# Substitutions in a nanobody against Bacillus subtilis YwpF

The target was the uncharacterized Bacillus subtilis protein YwpF: MKTFKLVDLNVERVDKEEQSIEQFPLIDGLIINKEDGENHWLIEALVQKEHLSFFEQLQNSQSEAKVFVTITKKSNRPAQLTAAVKNIVKLEESIQVLLYGQMVTRKQQGTETILESLVKEGYTGTKLIEAFKQKL

The starting nanobody and first reference, numbered sequentially along its chain, was: QVQLVETGGGLVQPGGSLRLSCTASGFTLIFYDMHWVRQAPGKGLEWLSSIGSFDGSTSYADSVKGRFTISRDNAKNTLYLQMNSLQPDDTAVYFCARISTFLTGRVKVYWGQGTQVTVSS

Binding was never measured, and all structures and outcomes here were computed by a structure prediction model.

Round 1. R106H left computed binding about the same and was not kept. In CDR3, Arg106 had formed a salt bridge with target Glu17, whereas histidine only grazed target Leu136. The nanobody shifted, bringing its His35 and Ser50 onto target Glu112, so new contacts may have offset the lost ion pair.

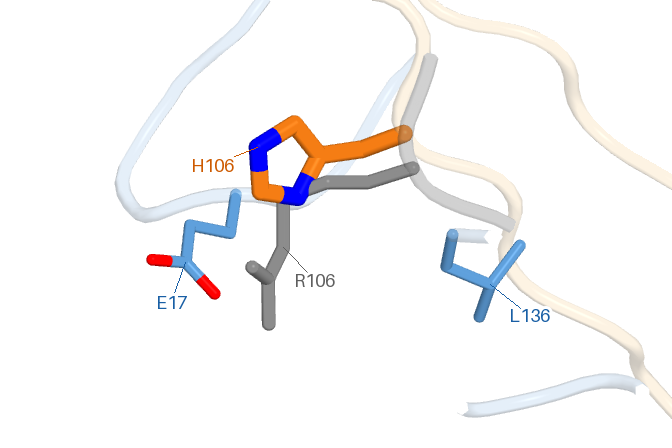
R106H beside target Glu17 and Leu136, with the old side chain in gray, the new one in orange and target residues in blue. Only one of the repeated predictions is pictured each time, with dashes for its possible hydrogen bonds; only those that persist from model to model count as bonds in the text.

Round 2. F31I/S50R scored below the reference. Phe31 in CDR1 had rested against target strand residues Asn10 and Ile21, while Ser50 in CDR2 had just brushed target Thr111. The variant could not be placed reliably. Losing the flat ring or adding a long, charged side chain could each have been responsible.

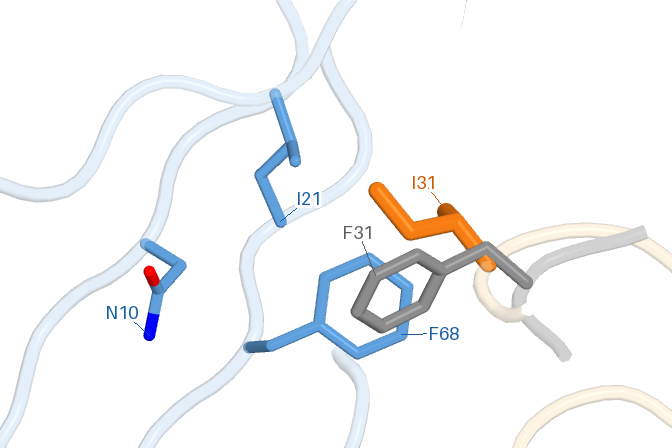
F31I with target Asn10, Ile21 and Phe68.

Round 3. With K108Q, computed binding went down. Lys108 in CDR3 had paired with target Glu18, and the variant gave no dependable binding mode. Glutamine can donate hydrogen bonds but carries no charge, which suggests that the salt bridge mattered.

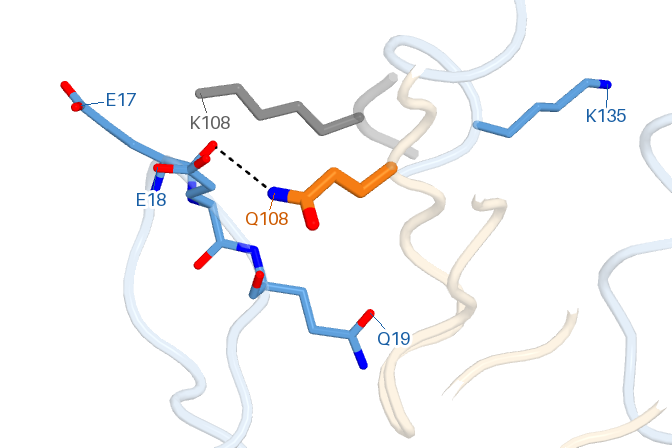
K108Q with target Glu17, Glu18, Gln19 and Lys135.

Round 4. L103S was expected to reduce affinity. This CDR3 leucine had lain across target Glu64, Ala65, Lys66 and Thr82, a largely polar group whose carbon atoms still offer a surface for packing. Serine was probably too short and polar to cover it, though the new complex was too uncertain to confirm this.

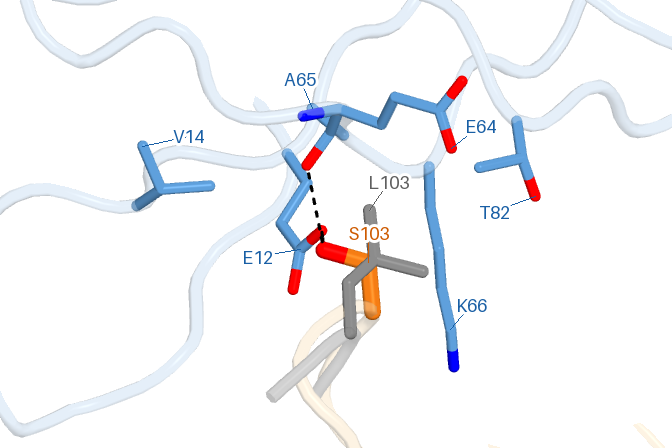
L103S with target Glu64, Ala65, Lys66 and Thr82.

Round 5. F102Y lowered computed binding. The CDR3 phenylalanine had nestled against target Val14, Glu17 and Gln19, and with tyrosine no clear placement emerged. Tyrosine adds only a hydroxyl, which may have lacked either room or a hydrogen-bond partner.

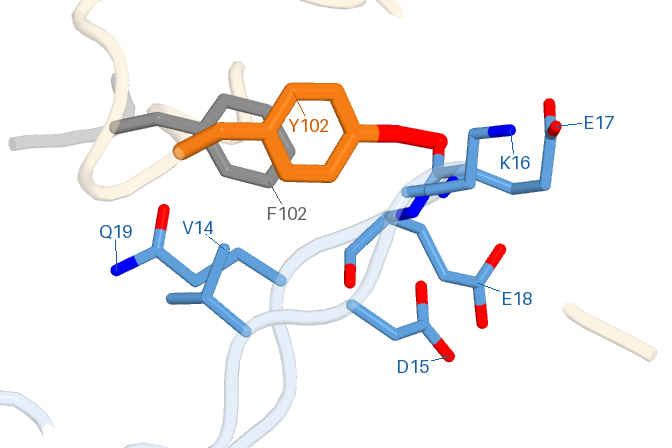
F102Y, with the old binder laid onto the new pose, near target Val14, Glu17 and Gln19.

Round 6. R106K scored below the reference. Lysine preserved the charge with which CDR3 Arg106 had engaged target Glu17, yet the nanobody's position became uncertain. Since histidine had been tolerated in a shifted pose, charge alone could not account for this position, and the contacts left the difference unexplained.

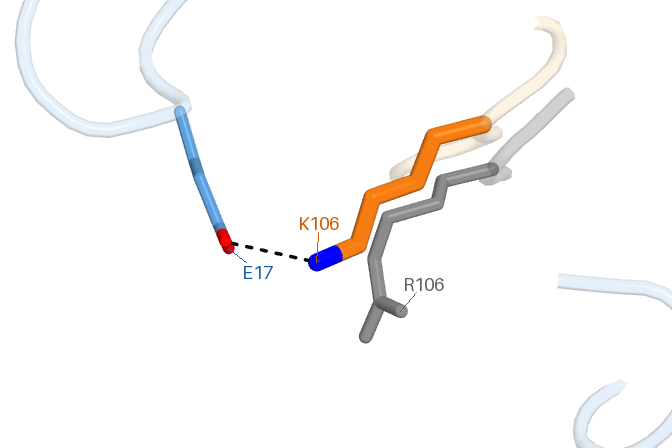
R106K with target Glu17.

Round 7. Computed binding fell with V109M. Val109 in CDR3 had leaned on Phe132 in a target helix. The variant had no trustworthy pose to inspect, but a long, flexible methionine may have fitted less well there than the compact, branched valine.

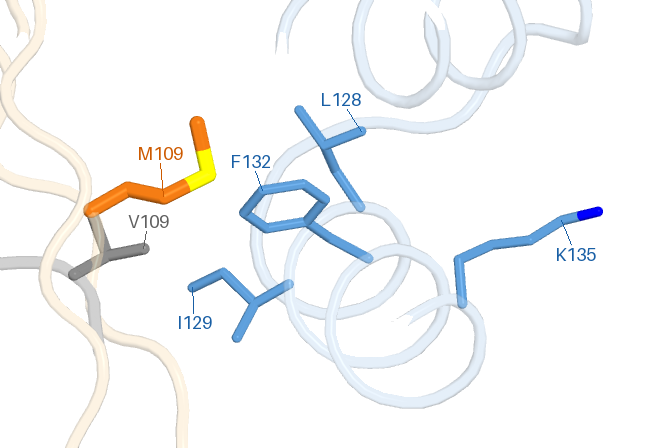
V109M with target Leu128, Ile129, Phe132 and Lys135.

Round 8. D33I was predicted to reduce affinity, leaving the starting nanobody as the reference. Asp33 in CDR1 had no consistent partner on the target, and the variant was not docked with any certainty, so the contacts did not explain the loss.

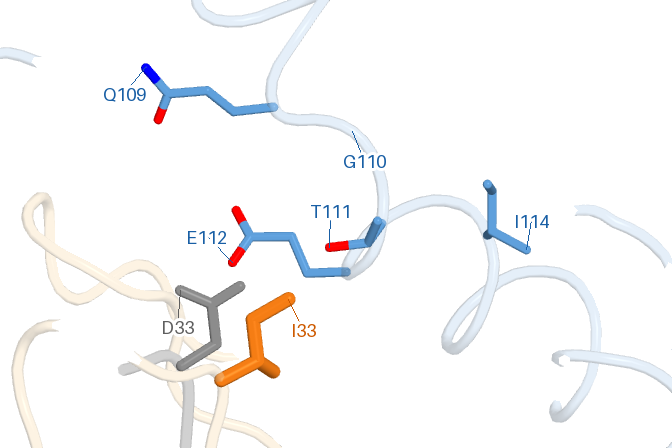
D33I with target Gln109, Thr111, Glu112 and Ile114.

Round 9. F54I raised computed binding and became the reference. In CDR2, Phe54 had only skimmed the target from Arg77 to Gln80. Isoleucine settled against target Phe68, Arg77 and Pro78, with a backbone hydrogen bond to that arginine, and nanobody Arg106 gained a hydrogen bond to the backbone of target Glu17. The smaller, branched side chain probably let CDR2 sit closer to the target loop.

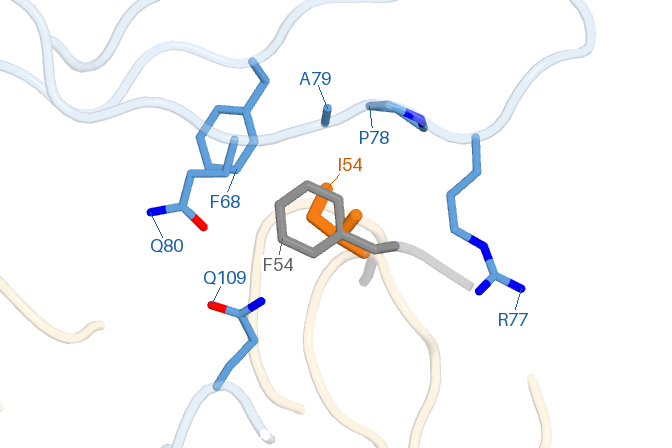
F54I with target Phe68, Arg77, Pro78 and Gln80.

Round 10. S57K scored level with the new reference and was set aside. Ser57 in CDR2 had hydrogen-bonded to target Gln108, while lysine found no lasting partner. As the pose moved, nanobody His35 and Trp47 left target Leu115, and framework Val37 and Leu45 made new contacts near the target's C-terminus, apparently an even trade.

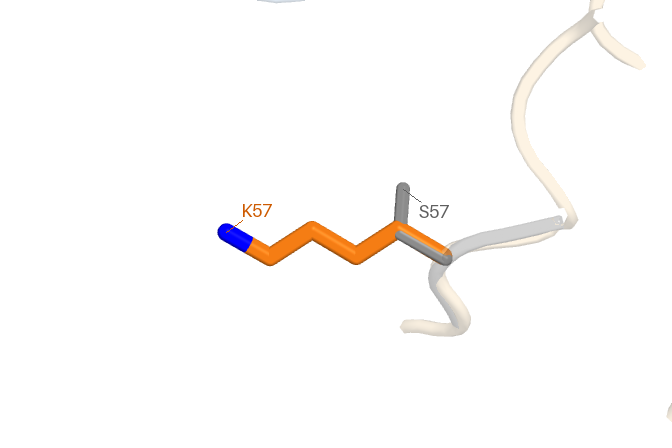
S57K, with the old binder laid onto the new pose and no target residue near enough to draw.

Round 11. V107L made no appreciable difference to computed binding and was not retained. Val107 in CDR3 had contacted target Phe132 and Leu136. Leucine instead met target Ile114, Lys135 and Leu136, forming main-chain hydrogen bonds with the latter two. The accompanying shift removed packing at target Leu115 and Arg77, which may have cancelled the local gain.

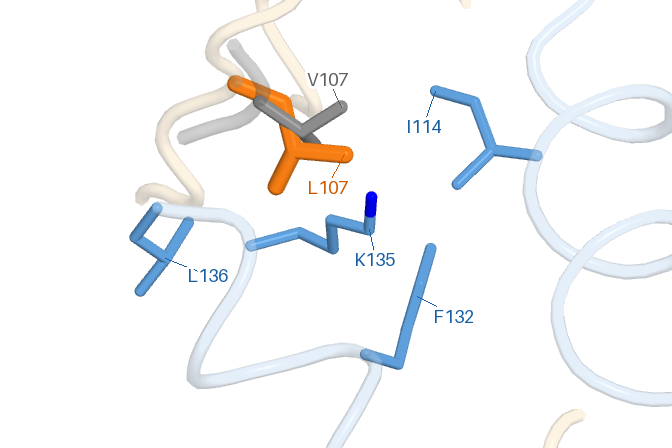
V107L with target Ile114, Phe132, Lys135 and Leu136.

Round 12. S53N/G56D was expected to enhance affinity, and both substitutions joined the reference. In CDR2, Ser53 had scarcely reached target Gln109, and Gly56 had no regular contact. Asn53 made a backbone hydrogen bond to target Arg77 and a hydrogen bond to target Gln80, while Asp56 formed a salt bridge with the same arginine. The pose shifted, and nanobody Ile54 exchanged its earlier packing for target Val104. An amide and a carboxylate plausibly suited this polar, basic patch, but this round could not separate their contributions.

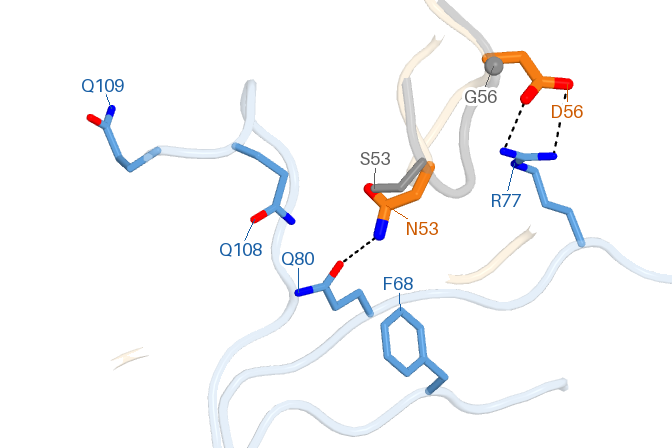
S53N/G56D with target Arg77, Gln80 and Gln109.

Round 13. T28Q/D56G scored about the same as the reference, which stayed in place. Position 28 in CDR1 held no stable contact as either residue. Restoring glycine in CDR2 reduced the salt bridge with target Arg77 to a glancing touch, while a shifted pose added hydrogen bonds, including one from nanobody Tyr32 to target Gln19. The salt bridge therefore looked replaceable, although the second substitution and the movement prevented a clean test.

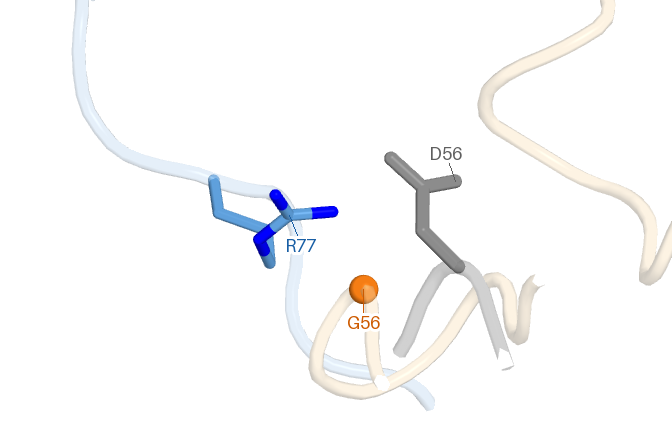
D56G with target Arg77.

Round 14. With T28S, computed binding was essentially unchanged, and threonine was kept. Neither side chain engaged the target steadily from this CDR1 position. The pose nevertheless moved, bringing nanobody Asp33 and His35 against target residues 109 to 111 while hydrogen bonds to target Arg77 and Gln19 were lost.

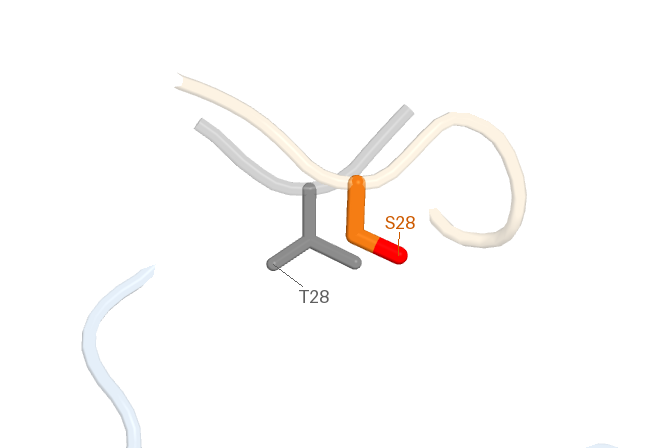
T28S, with no target residue near enough to draw.

Round 15. I99P scored on a par with the reference and was not adopted. Proline lay against target helix residue Leu115, as the CDR3 isoleucine had, so its ring seemed an adequate nonpolar replacement. In the altered pose, nanobody Arg98 and Ser100 lost their hydrogen bonds to target Gln19, while nanobody Tyr32 gained one.

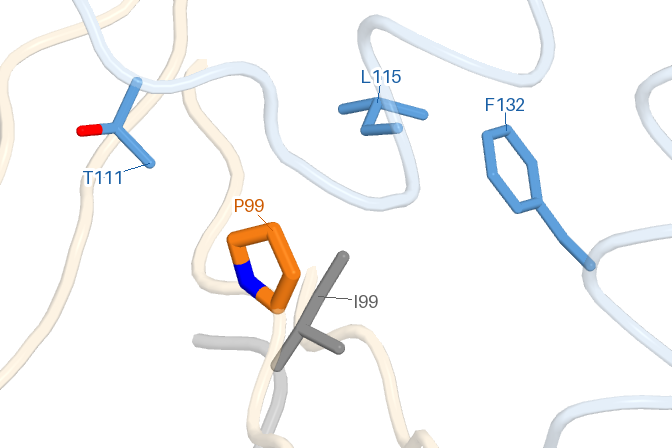
I99P with target Thr111, Leu115 and Phe132.

Round 16. R98T sent computed binding sharply down and was rejected. Arg98, at the base of CDR3, had hydrogen-bonded to the backbone of target Gln19, whereas the much shorter threonine made no persistent contact. The nanobody shifted, its Thr101 losing hydrogen bonds to target Gln19 and Lys66 and its Phe102 leaving target Val14. The arginine's own bond had been lost harmlessly in round 15, so this wider disruption of CDR3 was the likelier cause.

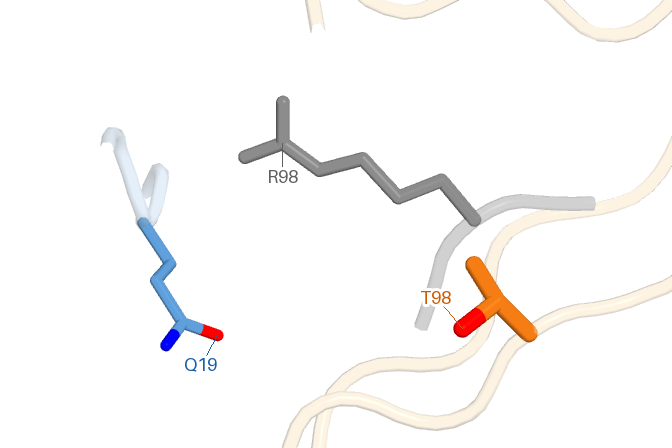
R98T with target Gln19.

Round 17. I99V scored slightly above the reference and was carried forward. Shorter by one carbon, the CDR3 valine made only light contact with target Leu115, where isoleucine had packed. Framework Phe95 gained contact with target Phe132, while nanobody Leu45 left target Ile129 and nanobody Ser100 lost its bond to target Gln19. These exchanges offered no clear explanation for the small gain.

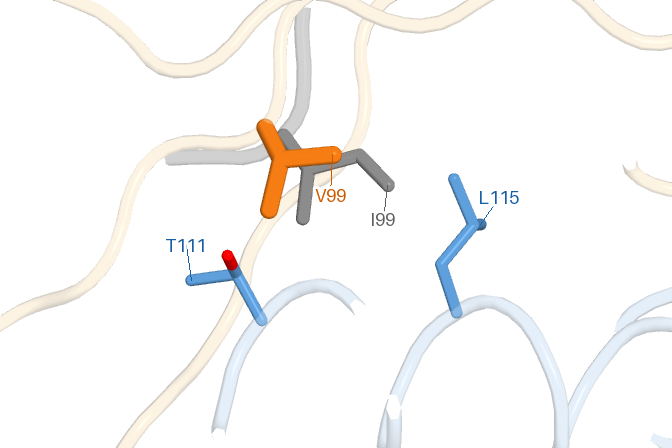
I99V, with the old binder laid onto the new pose, near target Thr111 and Leu115.

The best design overall carried S53N/F54I/G56D/I99V and scored far above the start, with moderate confidence in its predicted interface. Its sequence was: QVQLVETGGGLVQPGGSLRLSCTASGFTLIFYDMHWVRQAPGKGLEWLSSIGNIDDSTSYADSVKGRFTISRDNAKNTLYLQMNSLQPDDTAVYFCARVSTFLTGRVKVYWGQGTQVTVSS

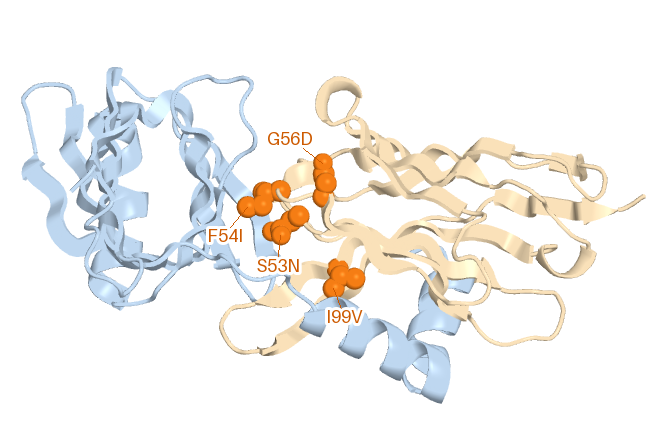
The whole final complex, with the target in pale blue, the nanobody in pale orange and the side chains that differ from the start as orange spheres.

Against YwpF, the predictions favored a CDR3 fitted closely to target residues 14 to 19 and 64 to 66. On the nanobody, that meant Arg98 and Thr101 for hydrogen bonds, an unsubstituted ring at Phe102, a nonpolar Leu103, and a positive Lys108 facing target Glu18. In CDR2 they favored isoleucine over phenylalanine at 54, along with the polar pair Asn53 and Asp56 facing target Gln80 and Arg77, although the salt bridge appeared dispensable. The final model also placed nanobody Phe31 against target Ile21 and Phe68, and covered the target's helical residues Leu115, Val119, Leu128 and Phe132 with hydrophobic framework residues Leu45, Trp47, Phe95 and Trp111, which were never varied.

Nanobody positions 28, 57, 99 and 107 tolerated the substitutions tried, with a slight preference for valine at 99. The predictions argued most strongly against threonine at 98, and also against tyrosine at 102, serine at 103, lysine at 106, glutamine at 108, methionine at 109, isoleucine at 33 and the F31I/S50R pair. Overall, they favored preserving the CDR3 side chains that meet the target's strands, where even conservative changes could lower computed binding, and adapting CDR2 to the surface around target Arg77.